# A minibinder against the AMP-binding protein of Pseudomonas aeruginosa

Target sequence: AAGVHGEIELSYRELNRRANVLAHRLRAEGVGPDVPVGIAMQRSPELVVALLAALKAGGAYVPMDPSYPAERLAFLAEDSGIGLLLTQTFLQDELPFNAQLTNLCLDDPSLF

Starting binder sequence: QTVSIREFLDVREEFAGRAEAFVEEAAALGDAAIERLARRHARRLKRRAIEMYMERDPSKSPEESRADIRRRFDRLVARYRRELQ

Structure prediction before any mutation:
């Protein structure tokens, strides 16, 4: 039936538009085949946008599931050498990442 | 014309796994140059699978779409496998 609650759904056109805008920003930040971007986000439309943008920019990303223990997340960030994190505003204060890591919060509509 | 988050992530995981299996197959040949080429092809395979999903015919069922993507993906793998020789 039409009322089945699947996961959040995105307009294909809007998803692609946002991913293109973000991909340009990622390249401007230096993201590419050898320069990864971290992605720490809950399952959401923003996560899909982040993944598509990383692929469009060169495909180098480090998935950092917010449900991982804090010590594991910190290790992933240190080991990968990322300088840029795609995340969500409500996660910023709860994630164990170094303040020098540049954050982009994809739930901020002004980013698009 | 919407994208299911769950379906998107499922497609990504399935085909990333298949692309990595292709790399493992090539790496078993023991030639570093062949493995490097296979890793480049694997990145292309991962990207193509997502593009095929995003370009899918919305009139087809999810099952039909997934089957179509698998067939197209397998053709690319076969082509890239031949290029390793």
């Amino acid at each position: 039936a039409a009322g089945v609650h699947g996961e959040i759904e995105l307009s294909y056109r809007e998803l692609n538009r946002r991913a293109n805008v973000l991909a340009h920003r990622l390249r401007a930040e230096g993201v590419g085949p050898d320069v990864p971007v971290g992605i720490a986000m809950q399952r959401s439309p923003e996560l899909v946008v982040a993944l598509l943008a990383a692929l469009k920019a060169g495909g180098a990303y480090v998935p950092m599931d917010p449900s991982y223990p804090a010590e594991r997340l910190a290790f992933l960030a240190e080991d990968s050498g990322i300088g840029l994190l795609l995340t969500q505003t409500f996660l910023q204060d709860e994630l164990p990442f170094n303040a020098q890591l540049t954050n982009l919060c994809l739930d901020d509509p002004s980013l698009f | 014309q919407t994208v299911s988050i769950r379906e998107f992530l499922d497609v990504r995981e399935e085909f990333a796994g298949r692309a990595e299996a292709f790399v493992e197959e090539a790496a078993a040949l023991g030639d570093a140059a062949i493995e490097r080429l296979a890793r480049r092809h694997a990145r292309r395979l991962k990207r193509r699978a997502i593009e095929m999903y995003m370009e899918r015919d919305p009139s087809k069922s999810p099952e039909e779409s997934r089957a179509d993507i698998r067939r197209r993906f397998d053709r690319l793998v076969a082509r890239y496998r031949r290029e390793l020789q």

All structures and outcomes described here were predicted computationally, and no binding was measured.

## The binder's first helix

Trial 1 introduced Glu20Asp, and the variant was predicted to bind more tightly than the starting design. The start could not be placed reliably on the target, whereas the variant could. Binder Asp20 made no consistent contact, leaving the gain unexplained. The variant became the parent sequence, the best design so far and the basis for further substitutions.

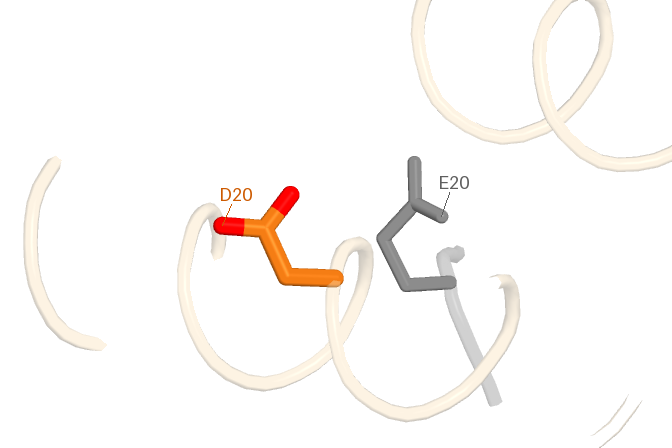
Glu20Asp, with no target residue near enough to draw; close-ups show old side chains in gray, new ones in orange and target residues in blue. In every panel, a dashed line is a polar contact in that particular model; the text counts only contacts that most of the models share.

In trial 2, Phe8Leu with Leu9Asp greatly reduced predicted binding. Binder Phe8 had rested on target Val48 and Leu52, and binder Leu9 on target Arg43, Leu47 and Val48. The variant had no reliable binding position. A smaller side chain and a new charge probably suited this largely hydrophobic surface poorly.

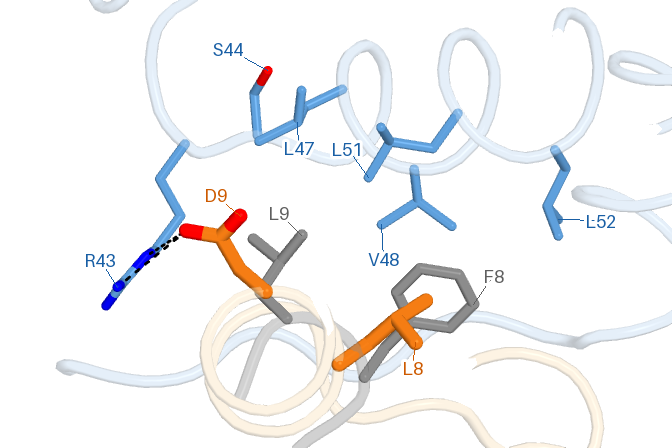
Leu9Asp and Phe8Leu beside target Arg43, Leu47, Val48 and Leu52.

With Phe8Ile, Ile50Gly and Met54Leu in trial 3, the complex was expected to be far less stable. Besides Phe8, these altered two residues of the binder's second helix: Ile50, which lay against target Leu55, and Met54, against target Tyr12. Any of the three changes in hydrophobic packing could explain why a defined arrangement was lost.

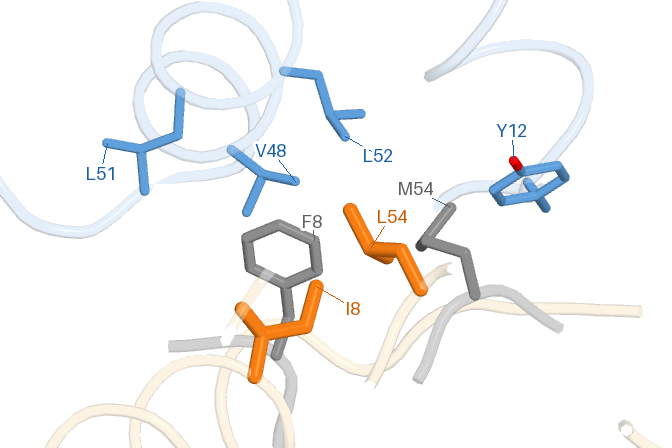
Met54Leu and Phe8Ile near target Tyr12, Val48 and Leu52.

Trial 4 assessed Arg6Pro, Leu9Val and Arg43Leu, a variant predicted to bind about as strongly as the parent sequence. Binder Pro6 gave up a salt bridge to target Glu7, but also removed a repulsion from target Arg43. Binder Val9 touched only target Arg43, while binder Leu43 reached target Gly59 and Ala60. Backbone hydrogen bonds to target Ile8 and Leu10 disappeared. Gains and losses may have cancelled, and the parent sequence was retained.

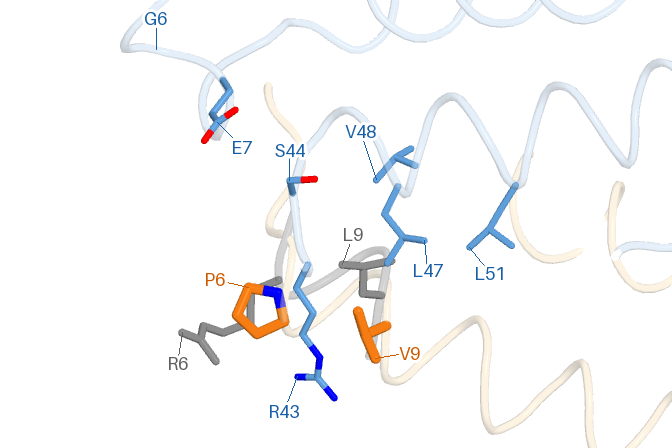
Leu9Val and Arg6Pro with target Glu7, Arg43, Leu47 and Val48.

## The N-terminal strand and its neighbours

Trial 5 combined Val3Ile and Ala32Pro, and the variant was modelled as binding more tightly. Like valine, binder Ile3 formed a backbone hydrogen bond with target Leu10 and lay against target Tyr12 and Leu15. Its extra carbon may have filled that space better, although binder Pro32, away from the interface, could also have contributed. Both were carried forward.

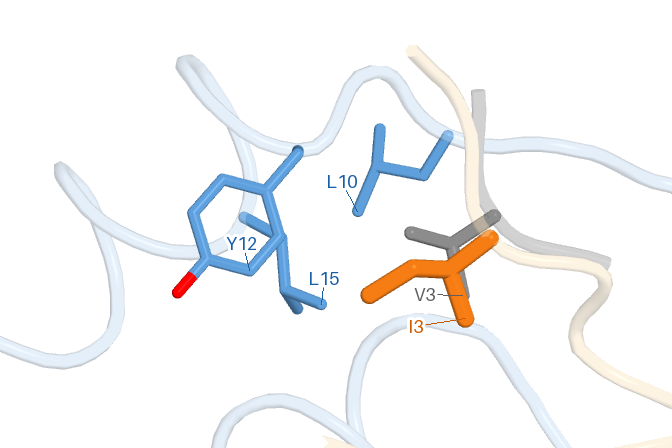
Val3Ile beside target Leu10, Tyr12 and Leu15.

In trial 6, Glu7Asp with Phe8Ser sharply lowered predicted binding. Binder Glu7 had been near the similarly charged target Glu7, and aspartate preserved that charge. Serine removed the ring covering target Val48 and Leu52, plausibly the larger disturbance, and the binder no longer docked convincingly.

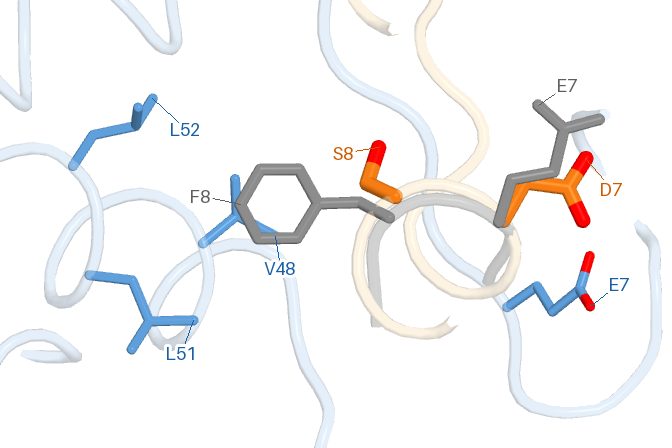
Phe8Ser and Glu7Asp near target Glu7, Val48 and Leu52.

Given Gln1Ser and Phe8Tyr in trial 7, the complex was computed to be much less stable. Binder Gln1 had packed against target Tyr12 and shared a backbone hydrogen bond with it. Serine shortened that side chain, while tyrosine brought a hydroxyl toward a nonpolar patch. Either might account for the uncertain placement of the variant.

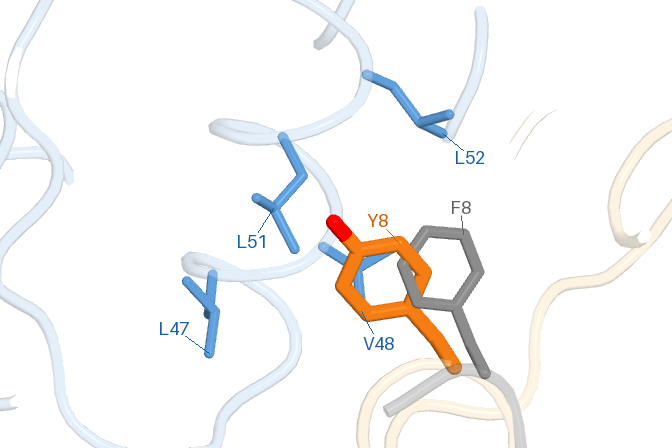
Phe8Tyr, overlaid on the earlier design's pose, with target Leu47, Val48, Leu51 and Leu52.

Trial 8 examined Thr2Arg and Ser4Tyr, for which predicted binding was far weaker than for the parent sequence. Binder Thr2 and Ser4 had hydrogen-bonded to target Glu9 and Glu7, respectively. Both replacements leaned on target Ile8 instead, and the binder shifted, losing its backbone bonds to target Leu10 and Tyr12. The bulkier pair apparently disrupted the strand pairing.

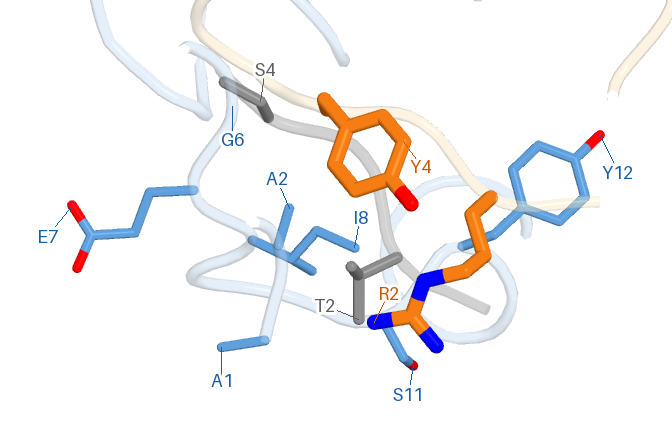
Thr2Arg and Ser4Tyr near target Glu7, Ile8, Ser11 and Tyr12.

## The second helix, the strand and the face toward target Arg43

Trial 9 brought together Arg43Trp, Lys46Met and Ser65Asn, giving a variant predicted to bind more tightly. Binder Arg43 and Lys46 had only grazed the target. Trp43 now sat against target Pro36, Ala60, Val62 and Ser80, and Met46 against target Tyr61 and Pro63, suggesting that this surface preferred large nonpolar groups. Binder Asn65, in the third helix, made no lasting contact. Binder Arg36 also gained a salt bridge to target Asp79. All three substitutions entered the parent sequence.

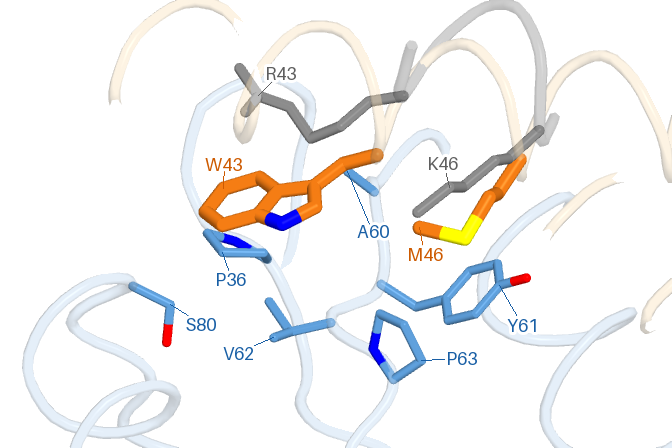
Arg43Trp and Lys46Met with target Pro36, Ala60, Tyr61, Val62, Pro63 and Ser80.

In trial 10, Arg6Ala with Glu13Ser strongly reduced computed binding. Both positions had engaged target Arg43, binder Arg6 through a backbone hydrogen bond and binder Glu13 through a salt bridge. Ala6 merely brushed it and Ser13 made no steady contact. More distant salt bridges to target Asp79 also vanished, suggesting a wider loosening.

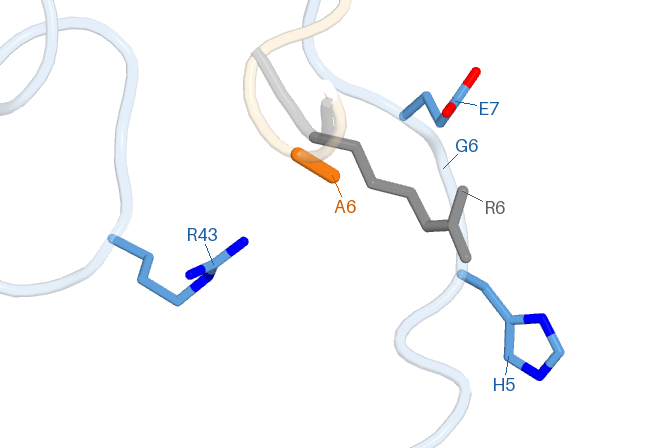
Arg6Ala beside target Gly6, Glu7 and Arg43.

With the reversion Ile3Val alone in trial 11, the complex was predicted to be far less stable. Binder Val3 retained the contacts with target Leu10, Tyr12 and Leu15, so local contacts did not explain so large an effect. Elsewhere some contacts formed, while binder Phe8, Arg36 and Arg39 lost target Leu51, Asp79 and Phe75, respectively. Isoleucine may have seated the whole binder better.

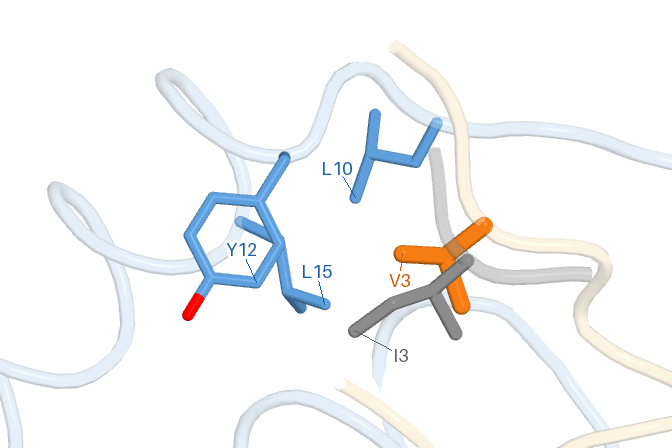
Ile3Val with target Leu10, Tyr12 and Leu15.

Trial 12 assessed Leu9Gln, Glu13Asp and Met54Ile, and the variant was expected to bind much less strongly than the parent sequence. It put a polar group by target Leu47 and Val48, shortened the acid paired with target Arg43, and branched the side chain facing target Tyr12 and Leu52. No dependable complex emerged, and the three effects could not be separated.

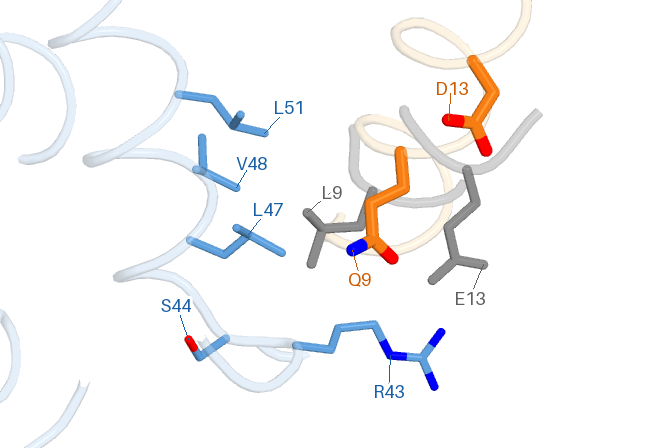
Leu9Gln and Glu13Asp near target Arg43, Leu47 and Val48.

## The two helices along the target surface

Trial 13 paired Phe8Gly with Trp43Arg, and the variant was predicted to bind far more weakly. Two aromatic contacts were removed together, that of binder Phe8 with target Val48, Leu51 and Leu52, and that of binder Trp43 around target Val62. Glycine may also have destabilized the first helix. The binding position became indeterminate.

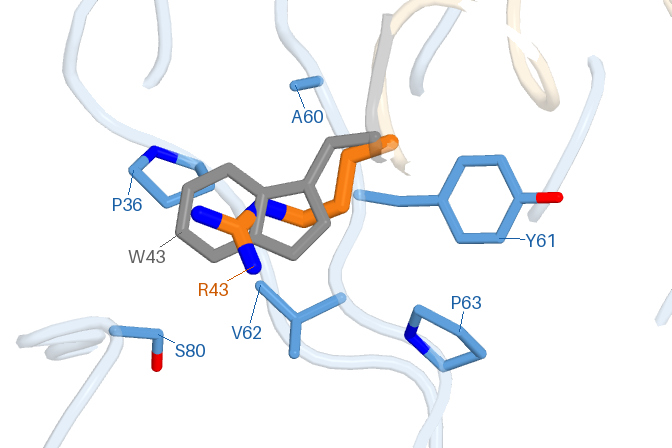
Trp43Arg, overlaid on the earlier design's pose, with target Pro36, Ala60, Val62 and Ser80.

In trial 14, Arg39Met with Arg40Asp severely reduced modelled binding. Both binder arginines had formed salt bridges to target Asp79, with Arg39 also lying on target Phe75. Removing both positive charges and adding a negative one probably turned attraction into repulsion, and the model found no settled arrangement.

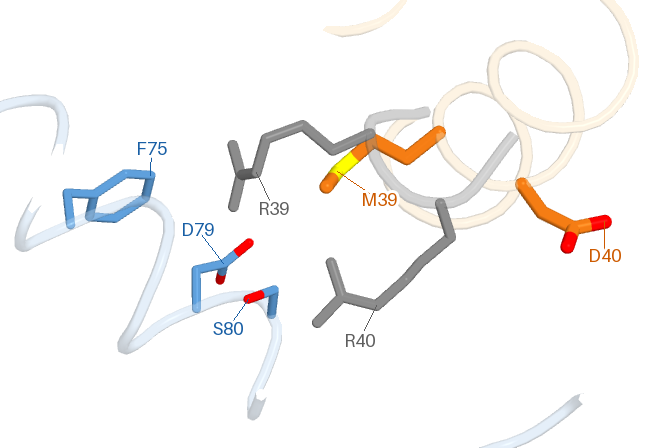
Arg39Met and Arg40Asp beside target Phe75, Asp79 and Ser80.

With Ala16Val and Arg44Lys in trial 15, the complex was expected to be more stable. Binder Val16 reached target Pro63, which alanine had not, whereas position 44 made no steady contact before or after. Binder Asp20 also gained a salt bridge to target Arg72. The added packing was a plausible cause, though not tested alone, and both substitutions were kept.

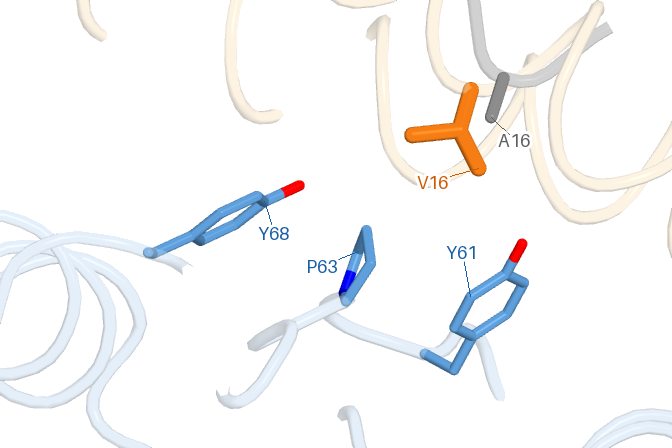
Ala16Val near target Tyr61, Pro63 and Tyr68.

Trial 16 examined Trp43Ala, which was predicted to bind far less strongly than the parent sequence. Alanine could not reach target Pro36, Val62 or Ser80, and binder Val16 and Arg39 also lost their packing. New hydrogen bonds elsewhere did not compensate. This single substitution supported a role for the indole ring as an anchor.

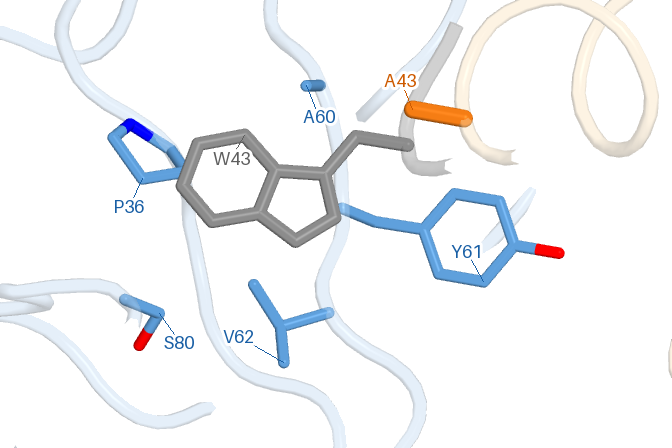
Trp43Ala with target Pro36, Val62 and Ser80.

Trial 17 tested Leu9Gln alone, and the variant was computed to bind more weakly. Binder Gln9 kept contact with target Arg43 and Leu47 and hydrogen-bonded to the backbone of target Ser44, but lost target Val48. The new bond apparently did not repay the cost of placing an amide in a mostly nonpolar site.

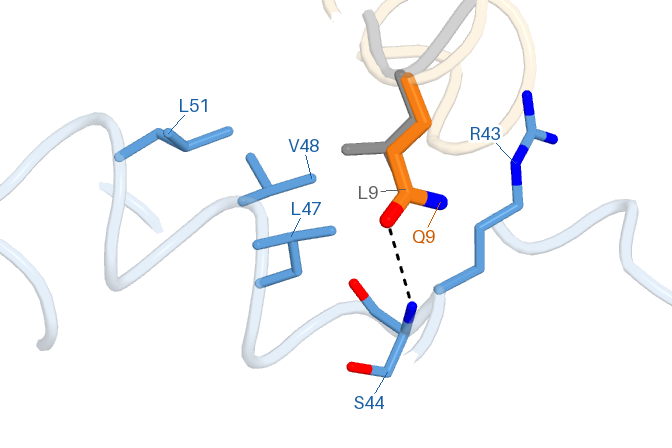
Leu9Gln beside target Arg43, Ser44, Leu47 and Val48.

In trial 18, Arg39Lys reduced predicted binding. Binder Lys39 preserved the salt bridge to target Asp79 but no longer lay on target Phe75, and binder Arg40 lost its bonds to target Asp79. Charge alone seemed insufficient, perhaps because arginine's flat guanidinium group also provided packing.

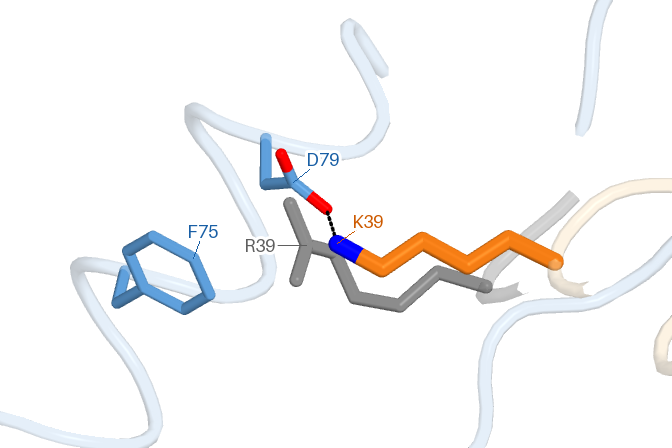
Arg39Lys with target Phe75 and Asp79.

## The complex as a whole

The best design came from trial 15 and carried Val3Ile, Ala16Val, Glu20Asp, Ala32Pro, Arg43Trp, Arg44Lys, Lys46Met and Ser65Asn. It had a confidently modelled interface and was predicted to bind far better than the start.

Final binder sequence: QTISIREFLDVREEFVGRADAFVEEAAALGDPAIERLARRHAWKLMRRAIEMYMERDPSKSPEENRADIRRRFDRLVARYRRELQ

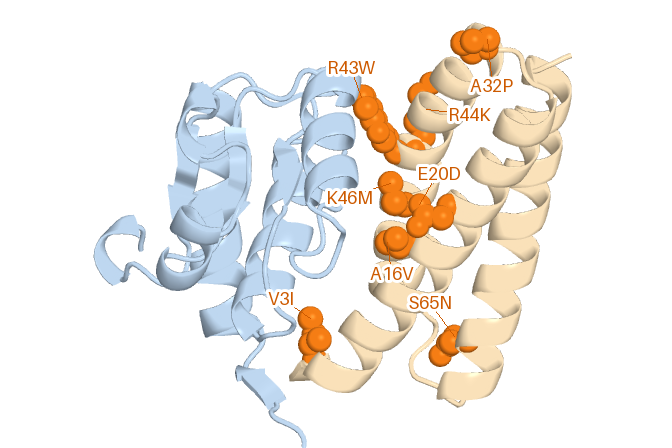
The final complex, with the target pale blue, the binder pale orange and side chains that differ from the start as orange spheres.

The predictions favoured a binder whose N-terminus paired with the target's backbone, with Ile3 against target Tyr12 and Leu15 and small polar residues at positions 2 and 4. Binder Phe8 and Leu9 covered the hydrophobic helix bearing target Leu47, Val48, Leu51 and Leu52, while binder Trp43, Met46 and Val16 supplied nonpolar bulk around target Val62 and Pro63. Complementary charges completed the interface: binder Glu13 for target Arg43, binder Asp20 for target Arg72, and binder Arg39 and Arg40 for target Asp79.

Single substitutions argued most directly against shrinking binder Ile3 or Trp43, making position 9 polar, or exchanging Arg39 for lysine. Combined substitutions suggested also avoiding bulk at positions 2 and 4, negative charge opposite target Asp79, and replacement of binder Phe8, which always coincided with a large predicted loss but was never tested alone.